A phenylalanine sits on a loop of the target, a Crp/Fnr family transcriptional regulator from Alphaproteobacteria, offering a greasy ring amid many charged side chains. A 91-residue minibinder meets this surface with two helices and several strands.

Target sequence: MLAQSLAHPRAPAVSRPDGLLNRIGVRMAFAKDEEIYGQGEAANLVYLVATGAVRTSRFLSDGRRPINDFYYPGDIFGLEAESEHTLSAEALSDSLLLVASRSALVAAGGEQALQAMLRDTMVRDLQNTREHLMLLVGKTARQRVSGFLLSLAERSSDPMIELAMGRQDMADYLGLTIETVSRMITDLQNSSLVEFRNCRHFLVCDRRALANIAAG

Starting binder: MIELLRELRRVFRELKRAERELRQLRAERENGGDVDPEEIERKQREVVRLFNRKLEIRKEVSSQGDPLIRLRLDGNIFIIFRDGGVFVIPP

This is the structural model for those sequences.
């Protein structure tokens, strides 16, 4: 058991269904803000985040680039139903990815292993997309920010939670202005629900109360 | 190939700059600033042009041969998968 696996609460109890990428994936390092792939490129590669974090975004015809989702260590991304990427992917921070082509995955683990990975990843992506849609159409700014911070806390084993992204990326994901995100964070701090130690680290002071706000 | 990769790096850098400028102009207008709507439209067209050029280059490069191509160019490592992605890895 690797020390990294033992330190991460989601990893120690279960072999990851993506163990194939850990075995055969090419290790590729990306610097913060570096493009991993672009919208419109051929979608033949599968990616696993080993360290760091990734954002995906869609380029719109008016030049805006809303954030679609974030991916953290252990997440698989880059899978498309179509032959081309419908999103661009960029590193949020210095990141290490494990990368393999679909054909390499079939060669190493057989068609059934690839299909299981695709199915599991696509189901998770669909669920995340549905939740994100409901957030954008049905939740207030306060609910959106509260839920986002809570979701990060739920992924973290450390009481001091690290934000992988800045306020602008958070705003683009939540469908808010950076001003509104900042205002909501200040409101939550003034209510003693969260405490930011710096721009990238915070504590959740009252998880139950924060969860009640996020839920409505 | 090499010239396309150099252009790709320049275009990507310019695109990121243009995106920041467009975001800044839009924010200034939303905050009541006196921003010429034509200036926003011109910057928007610049962002779209740069994005399209980036896409063209990445598609052309990624269509290159088999097997995986690994290149060192101007202190960066480019990794190109057949019919896949183009990656730039700084030193």
């Amino acid at each position: 058991m690797l020390a990294q696996s033992l330190a991460h609460p989601r990893a120690p109890a279960v072999s990851r269904p993506d163990g194939l990428l850990n075995r055969i994936g090419v290790r590729m390092a990306f610097a913060k803000d570096e493009e991993i792939y672009g919208q419109g490129e051929a979608a033949n590669l599968v990616y696993l985040v080993a360290t760091g974090a990734v954002r995906t975004s869609r380029f719109l015809s008016d030049g805006r680039r809303p954030i679609n989702d974030f991916y953290y260590p252990g997440d698989i991304f880059g899978l498309e139903a179509e032959s081309e990427h419908t999103l661009s992917a960029e590193a949020l921070s210095d990141s290490l990815l494990l990368v393999a082509s679909r054909s390499a995955l079939v060669a190493a683990g057989g068609e059934q292993a690839l299909q299981a990975m695709l199915r599991d990843t696509m189901v998770r992506d669909l669920q995340n997309t549905r939740e994100h849609l409901m957030l954008l159409v049905g939740k207030t700014a306060r609910q959106r920010v509260s839920g986002f911070l809570l979701s990060l806390a739920e992924r973290s084993s450390d009481p001091m939670i690290e934000l992988a992204m800045g306020r602008q990326d958070m705003a683009d994901y939540l469908g808010l202005t950076i001003e509104t995100v900042s205002r909501m964070i200040t409101d939550l701090q003034n209510s003693s629900l969260v405490e930011f130690r710096n721009c990238r680290h915070f504590l959740v002071c009252d998880r139950r109360a924060l969860a009640n706000i996020a839920a409505g | 190939m090499i010239e396309l990769l150099r252009e790709l790096r320049r275009v990507f850098r310019e695109l990121k700059r243009a995106e920041r400028e467009l975001r800044q102009l839009r924010a200034e207008r939303e905050n009541g600033g006196d921003v010429d709507p034509e200036e926003i439209e011109r910057k928007q067209r610049e962002v779209v042009r740069l994005f399209n050029r980036k896409l063209e280059i990445r598609k052309e490069v990624s269509s290159q041969g088999d097997p995986l191509i690994r290149l060192r160019l101007d202190g960066n490592i480019f990794i190109i998968f057949r019919d896949g992605g183009v990656f730039v890895i700084p030193p």

Every structure and binding outcome here comes from prediction, not from measurement. Each round is compared with the reference, the best design so far. Swapped residues always belong to the binder, and the partners they touch belong to the target.

## Round 1: Positions 26, 51 and 58

The swaps are tyrosine in place of Arg26, tryptophan in place of Phe51 and asparagine in place of Arg58. From the first helix, Arg26 hydrogen-bonds to the target's Asp62 backbone. From the second, Phe51 rests on Gln39 and Phe59, while Arg58 forms salt bridges with Glu35 and Glu41. Is predicted binding diminished in this variant?

Prediction: Yes, diminished. No reliable pose emerges, so the cause is uncertain, and the starting design remains the reference.

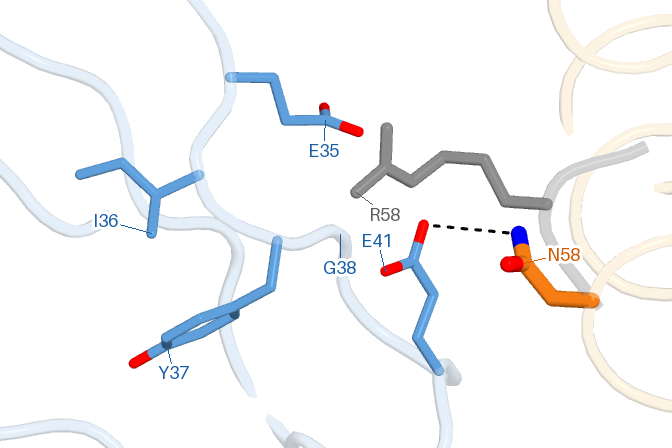
Asparagine in place of Arg58 near Glu35 and Glu41, with the old side chain gray, the new one orange and target residues blue. In every panel, a dashed line is a polar contact in that particular model; some don't hold up in repeat predictions, and the text doesn't count them.

## Round 2: Positions 26, 83 and 89

This round puts glutamate in place of Arg26, serine in place of Asp83 and phenylalanine in place of Ile89. Arg26 bonds to the target's Asp62, loop residue Asp83 makes a backbone hydrogen bond with Asn44, and strand residue Ile89 grazes Met28 and Ala29. Good or bad for predicted binding?

Prediction: Bad. The variant cannot be placed with confidence. A glutamate near the acidic Asp62 might be repelled, but any of the swaps could be responsible.

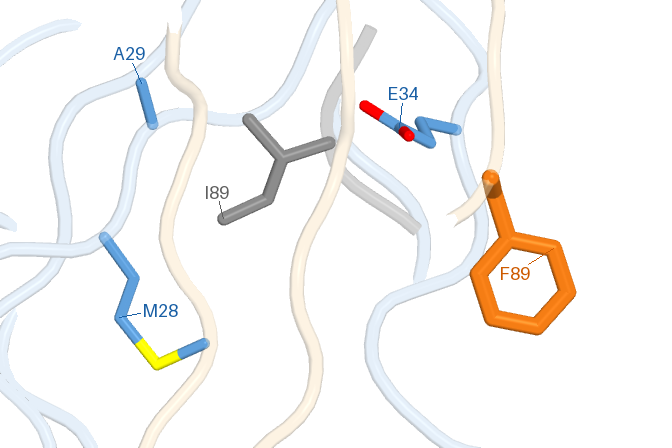
Phenylalanine in place of Ile89 near target Met28 and Ala29, with the variant laid onto the earlier pose.

## Round 3: Positions 26 and 44

Here the binder has isoleucine in place of Arg26 and leucine in place of Gln44. The old residues reach the target's Asp62 from different helices. Do these swaps compromise modelled binding relative to the reference?

Prediction: Yes, severely. The pose is again uncertain. Hydrocarbon side chains may be poor company for a charged loop that had polar neighbours.

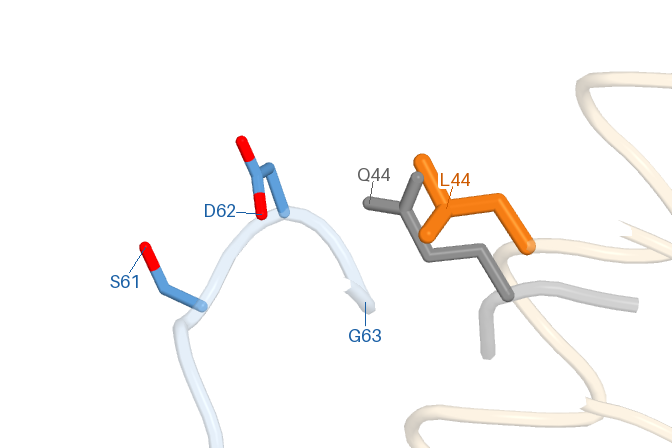
Leucine in place of Gln44 beside target Ser61, Asp62 and Gly63.

## Round 4: Positions 48, 51 and 59

The second helix takes leucine in place of Val48, tyrosine in place of Phe51 and glutamine in place of Lys59. Val48 and Phe51 press against the target's Phe59, while the binder's Lys59 touches Gly40 and pairs with Glu84. Is this variant expected to bind more strongly than the reference?

Prediction: No, more weakly. Without a dependable pose, crowding around the target's ring and the removal of a salt bridge are only candidate explanations.

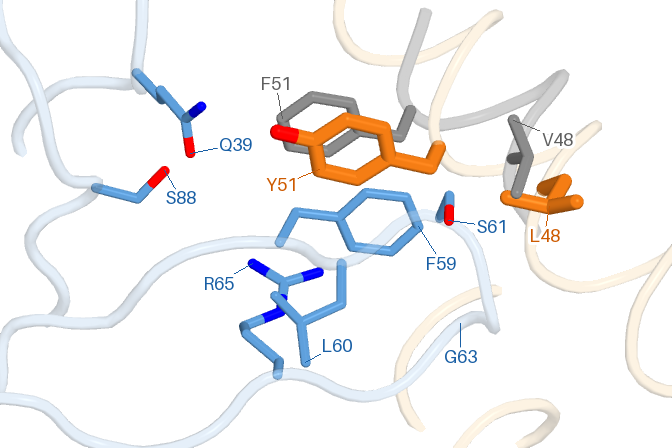
Tyrosine in place of Phe51 and leucine in place of Val48, near target Gln39 and Phe59.

## Round 5: Position 73

The only swap is proline in place of Leu73, a loop residue with no lasting hold on the target. Is predicted binding diminished?

Prediction: No; it is greatly enhanced, and this variant becomes the reference. Pro73 settles against the target's Ala31 and Glu34, and the pose shifts. The binder's Asp66 gains a hydrogen bond to Asn44 and its Leu68 meets Met28 and Leu45, while the second helix gives up some packing on Glu35 and Gly40. Proline restricts the backbone, so it may hold the loop in a shape that seats the neighbouring strand better.

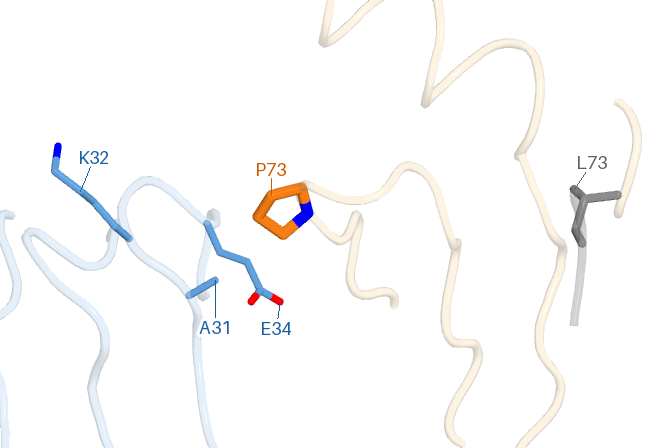
Proline in place of Leu73 near target Ala31 and Glu34, with the old binder laid onto the new pose.

## Round 6: Positions 30 and 73

Next come leucine in place of Glu30 and glutamate in place of Pro73. Glu30, on the first helix, only brushes the target's Arg64 and Thr177, while Pro73 lies against Ala31 and Glu34. Good or bad for modelled binding?

Prediction: Very bad, with no trustworthy pose. Glu73 would remove proline's constraint and put an acid near the target's Glu34, though Leu30 may share the blame.

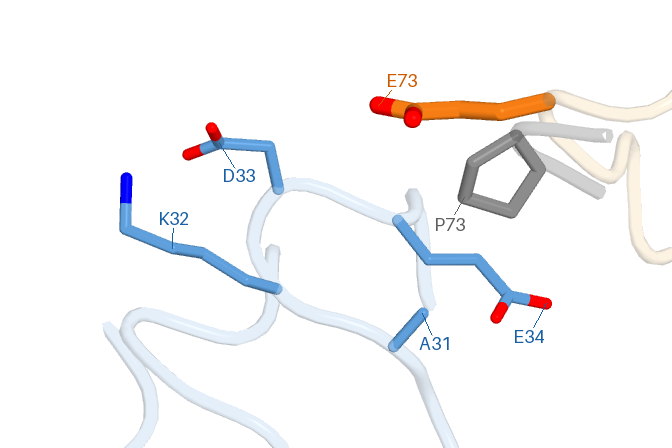
Glutamate in place of Pro73 beside target Ala31, Asp33 and Glu34.

## Round 7: Positions 19, 51 and 70

This variant carries tyrosine in place of Glu19, tryptophan in place of Phe51 and leucine in place of Arg70. Glu19, on the first helix, pairs with the target's Arg65, and Phe51 covers Gln39 and Phe59. Arg70, on the first strand, lies across Met28 and Phe30, hydrogen-bonds to the Ala29 backbone and forms a salt bridge with Glu34. Do the swaps compromise predicted binding?

Prediction: Yes, badly. No convincing pose is found. Removing charge pairs on both the helix and the strand is a plausible cause.

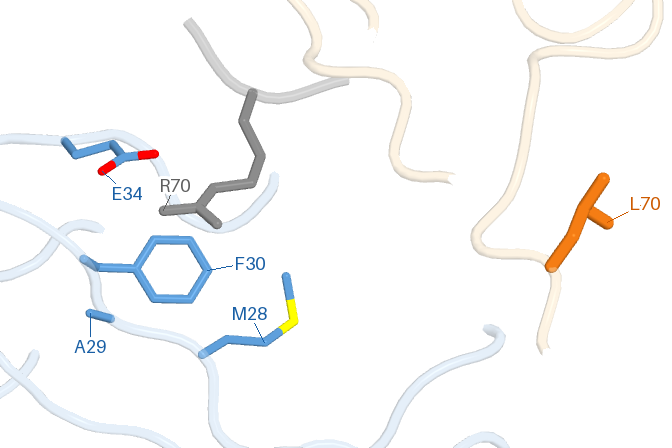
Leucine in place of Arg70 near target Met28, Phe30 and Glu34, with the variant laid onto the earlier pose.

## Round 8: Positions 30 and 47

The swaps are arginine in place of Glu30 and threonine in place of Val47. Glu30 skims the target's Arg64 and Thr177, while Val47, on the second helix, contacts Phe59 and Gly63. Is this variant a stronger predicted binder than the reference?

Prediction: Yes, stronger, and both swaps enter the reference. Arg30 lies along Thr177 and forms a salt bridge with Glu179 on a target helix. Thr47 keeps the Phe59 contact but lets go of Gly63. The new charge pair is the likelier source of the gain, although neither swap is tested alone.

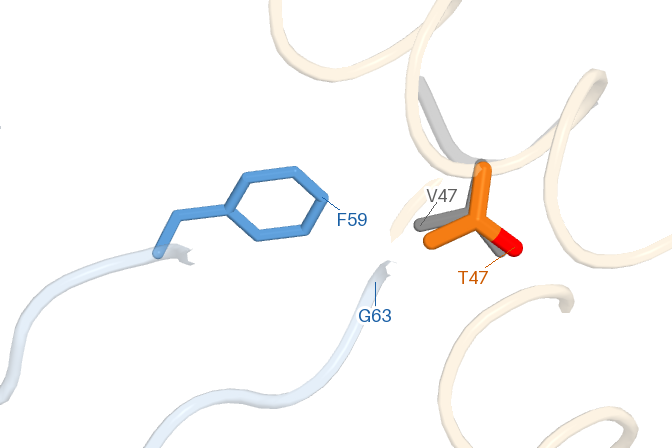
Threonine in place of Val47 beside target Phe59 and Gly63.

## Round 9: Position 58

This round tests histidine in place of Arg58, which forms salt bridges with the target's Glu35 and Glu41. Is computed binding diminished?

Prediction: Yes, sharply. His58 touches and hydrogen-bonds to Glu41, but the salt bridges disappear. The binder's Asp66, Leu68 and Pro73 also lose contacts. With the rest of the sequence unchanged, the shorter, mostly neutral histidine seems to unsettle the fit well beyond its own position.

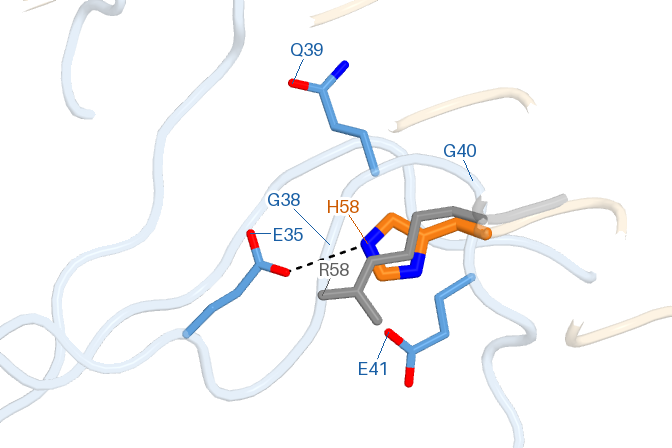
Histidine in place of Arg58 near target Glu35, Gly40 and Glu41.

## Round 10: Positions 16, 19 and 23

The first helix receives tyrosine in place of Lys16, phenylalanine in place of Glu19 and serine in place of Arg23. Lys16 pairs with the target's Glu90 but sits near the like-charged Arg65. Glu19 pairs with Arg65, and Arg23 touches Gln168 and pairs with Asp172. Good or bad for predicted binding?

Prediction: Very bad. Tyr16 hardly reaches Asp33, Phe19 leans on Phe59 and Arg65, and Ser23 finds no regular partner. The added aromatic packing apparently cannot make up for the missing salt bridges.

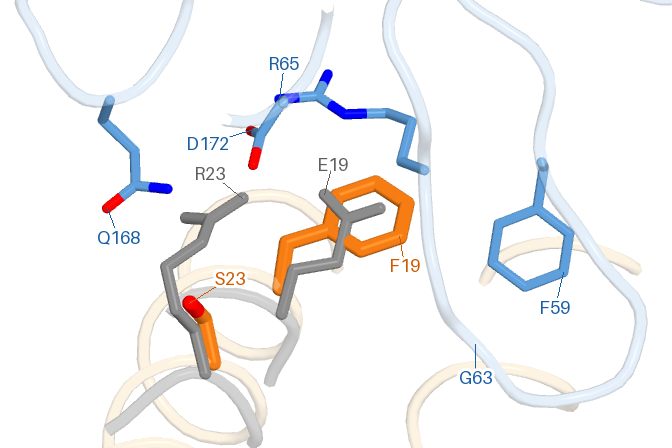
Phenylalanine in place of Glu19 and serine in place of Arg23, near target Phe59, Arg65 and Asp172.

## Round 11: Positions 16, 19 and 71

Here we have arginine in place of Lys16, leucine in place of Glu19 and valine in place of Leu71. Lys16 and Glu19 pair with the target's Glu90 and Arg65 respectively, while strand residue Leu71 grazes Glu34. Do these swaps compromise expected binding?

Prediction: Yes, heavily. Arg16 hydrogen-bonds to the Asp33 backbone instead, Leu19 only skims Phe59 and Gly63, and Val71 remains marginal. Each variant lacking Glu19 has fared poorly, which suggests that Arg65 wants an acidic partner, although other swaps are always present.

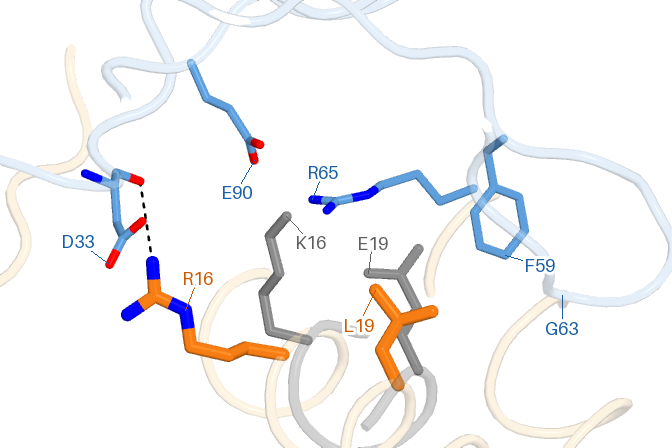
Arginine in place of Lys16 and leucine in place of Glu19, near target Asp33, Arg65 and Glu90.

## Round 12: Positions 51 and 62

The second helix takes leucine in place of Phe51 and valine in place of Ser62. Phe51 spans the target's Gln39 and Phe59, and Ser62 hydrogen-bonds to the Ala42 backbone. Is this variant a stronger modelled binder?

Prediction: No, weaker. Leu51 keeps only Phe59, and Val62 touches Ala42 but has no hydroxyl to bond with it. The binder's Leu15 gains contact with Phe59 as Val48 loses it, and Lys16 parts from Glu90. Reduced coverage and lost polar bonds may both contribute.

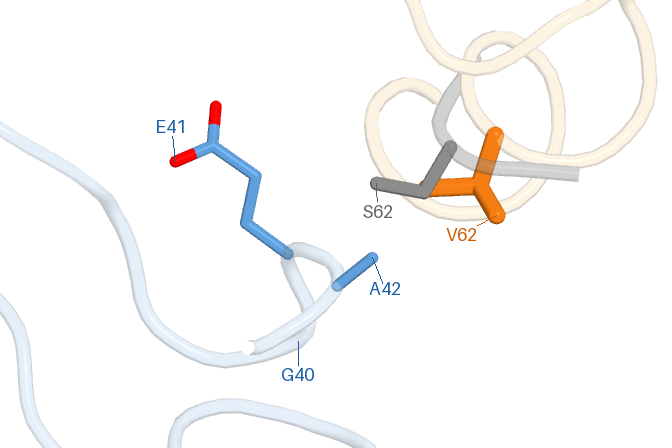
Valine in place of Ser62 beside target Gly40, Glu41 and Ala42.

## Round 13: Position 70

The single swap is asparagine in place of Arg70, which covers the target's Met28 and Phe30 and bonds with Ala29 and Glu34. Is predicted binding diminished?

Prediction: Yes, greatly. Asn70 still touches Met28 and Phe30, but the backbone hydrogen bond and the salt bridge are gone. The binder's Lys59 also loses Glu84. This isolated swap suggests that the site needs arginine's reach and charged tip as well as its packing.

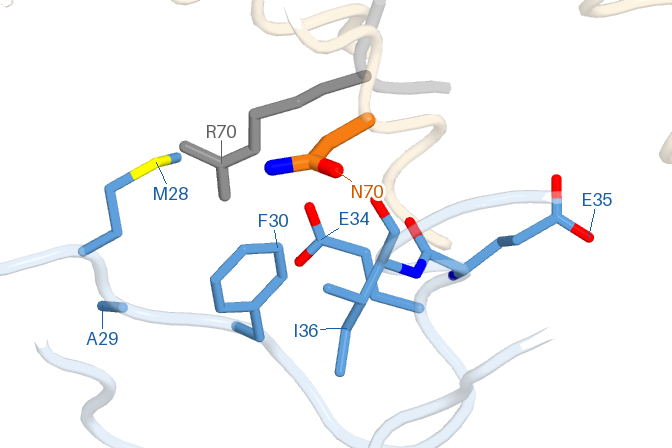
Asparagine in place of Arg70 near target Met28, Ala29, Phe30 and Glu34.

## Round 14: Positions 66 and 70

This variant has glutamine in place of Asp66 and glutamine in place of Arg70. Asp66, in a loop, hydrogen-bonds to the target's Asn44, while Arg70 spans Met28, Ala29, Phe30 and Glu34. Good or bad for computed binding?

Prediction: Very bad. Gln66 keeps the Asn44 bond and adds contact with Ala42. Gln70 retains the packing and hydrogen-bonds to Glu34, while the binder's Arg72 takes over the Ala29 backbone. A neutral hydrogen bond is probably a poor substitute for the charge pair.

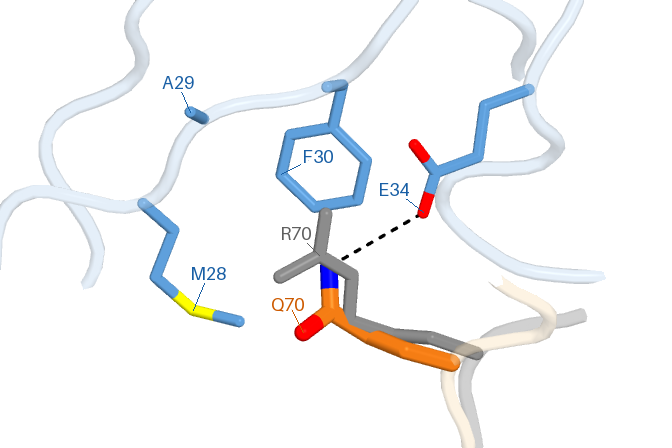
Glutamine in place of Arg70 near target Met28, Phe30 and Glu34.

## Round 15: Positions 30, 58 and 66

The swaps are glutamate in place of Arg30, histidine in place of Arg58 and glycine in place of Asp66. Arg30 pairs with the target's Glu179, Arg58 pairs with Glu35 and Glu41, and Asp66 bonds to Asn44. Do they compromise predicted binding?

Prediction: Yes, severely. Glu30 scarcely meets Thr177, His58 hydrogen-bonds to Glu41, and Gly66 makes no persistent contact. The binder's Asn31 also loses its bond to Glu179. Facing that acid with another acid may be costly, but the swaps cannot be separated here.

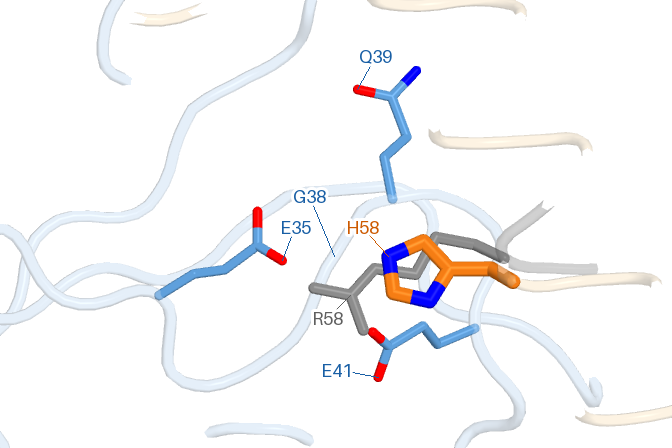
Histidine in place of Arg58 beside target Glu35, Gln39 and Glu41.

## Round 16: Positions 44, 58 and 70

This round brings asparagine in place of Gln44, threonine in place of Arg58 and leucine in place of Arg70. Gln44 rests on the target's Asp62, Arg58 pairs with Glu35 and Glu41, and Arg70 bonds with Ala29 and Glu34. Is this variant expected to be a stronger binder?

Prediction: No, much weaker. The binder's Asn44 adds a hydrogen bond to the Gly63 backbone, Thr58 sits against Gly40 and Glu41, and Leu70 covers Met28 and Phe30. The salt bridges of both arginines vanish, and round 13 suggests that losing Arg70 could be enough.

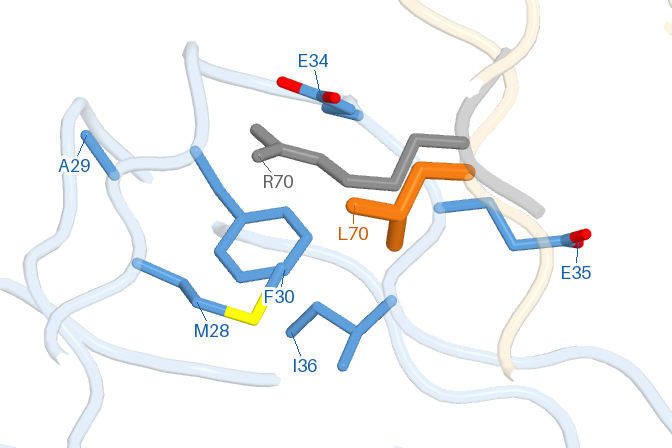
Leucine in place of Arg70 beside target Met28, Ala29, Phe30 and Glu34.

## Round 17: Positions 12, 48 and 70

The binder now has tyrosine in place of Phe12, threonine in place of Val48 and tryptophan in place of Arg70. Phe12, on the first helix, lies against the target's Glu35, Val48 touches Phe59, and Arg70 links the Met28 patch to Glu34. Is modelled binding diminished?

Prediction: Yes, greatly. Tyr12, Thr48 and Trp70 hydrogen-bond to the backbones of Asp33, Ser61 and Ile36 respectively, and Trp70 spreads over Met28, Phe30, Leu45 and Tyr47. These additions apparently do not offset the losses, which include the Glu34 salt bridge and position 48's packing on Phe59.

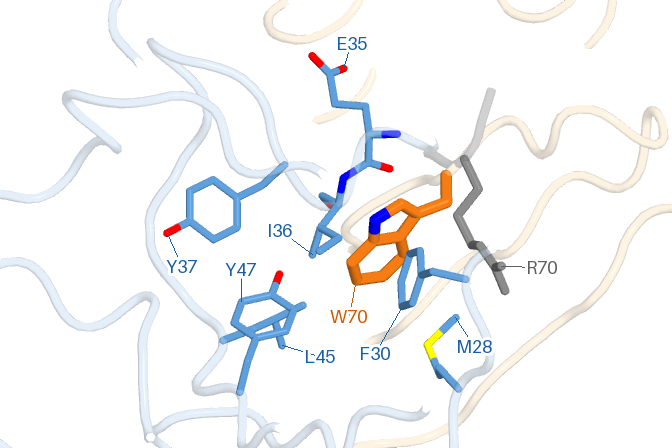
Tryptophan in place of Arg70 among target Met28, Phe30, Ile36, Leu45 and Tyr47.

## Round 18: Positions 58, 66 and 79

The swaps are histidine in place of Arg58, glycine in place of Asp66 and valine in place of Ile79. Arg58 pairs with the target's Glu35 and Glu41, and Asp66 bonds to Asn44. Ile79, on the second strand, has no regular partner in the reference. Good or bad for predicted binding?

Prediction: Good, and all three swaps are kept. His58 nestles against Gly40 and Glu41, Gly66 brushes Ala42 and Asn44, and Val79 has no steady partner either. The binder's Lys16 no longer sits near the like-charged Arg65, but the contacts do not really explain the gain. Set beside round 9, this shows that histidine's effect depends on its company. Round 15 differs only at positions 30 and 79, which fits a role for Arg30 without proving it.

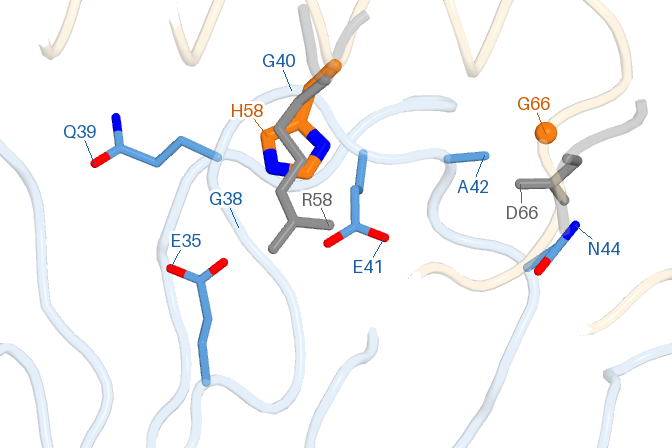
Histidine in place of Arg58 and glycine in place of Asp66, near target Gly40, Glu41, Ala42 and Asn44.

## What the target wants

The round 18 design is the best overall, with a confidently modelled interface and predicted binding far better than at the start. It carries Arg30, Thr47, His58, Gly66, Pro73 and Val79.

Final binder: MIELLRELRRVFRELKRAERELRQLRAERRNGGDVDPEEIERKQRETVRLFNRKLEIHKEVSSQGGPLIRLRPDGNIFVIFRDGGVFVIPP

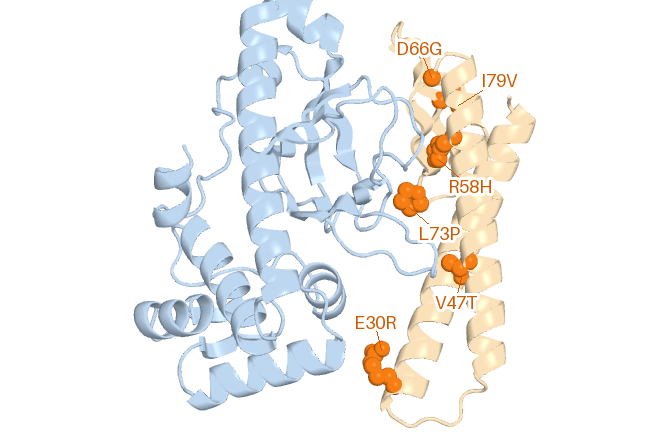
The final complex, with the target pale blue, the binder pale orange and the side chains that differ from the start as orange spheres.

The clearest preferences in the predictions come from single swaps. They favor proline at binder position 73, beside the target's Glu34, and arginine at position 70, where a long side chain can cross Met28 and Phe30 and still bond with Ala29 and Glu34. The binder's Leu68 and Arg72 support this region.

Along the first helix, the predictions favor complementary charges, on evidence from combined swaps: Glu19 for the target's Arg65, Arg23 for Asp172 and Arg30 for Glu179, with Arg26 bonding to the Asp62 backbone. On the second, they favor compact Thr47 and Val48 together with aromatic Phe51 around the target's Phe59, while Lys54 and Lys59 pair with Glu35 and Glu84.

The predictions disfavor neutral replacements for Arg70, hydrophobic replacements for Glu19 and acids facing the target's acids. Extra packing does not rescue the variants that give up the charge pairs at positions 19 or 70. Position 58 depends on context, with histidine favored only alongside Gly66 and Val79 in a binder that retains Arg30.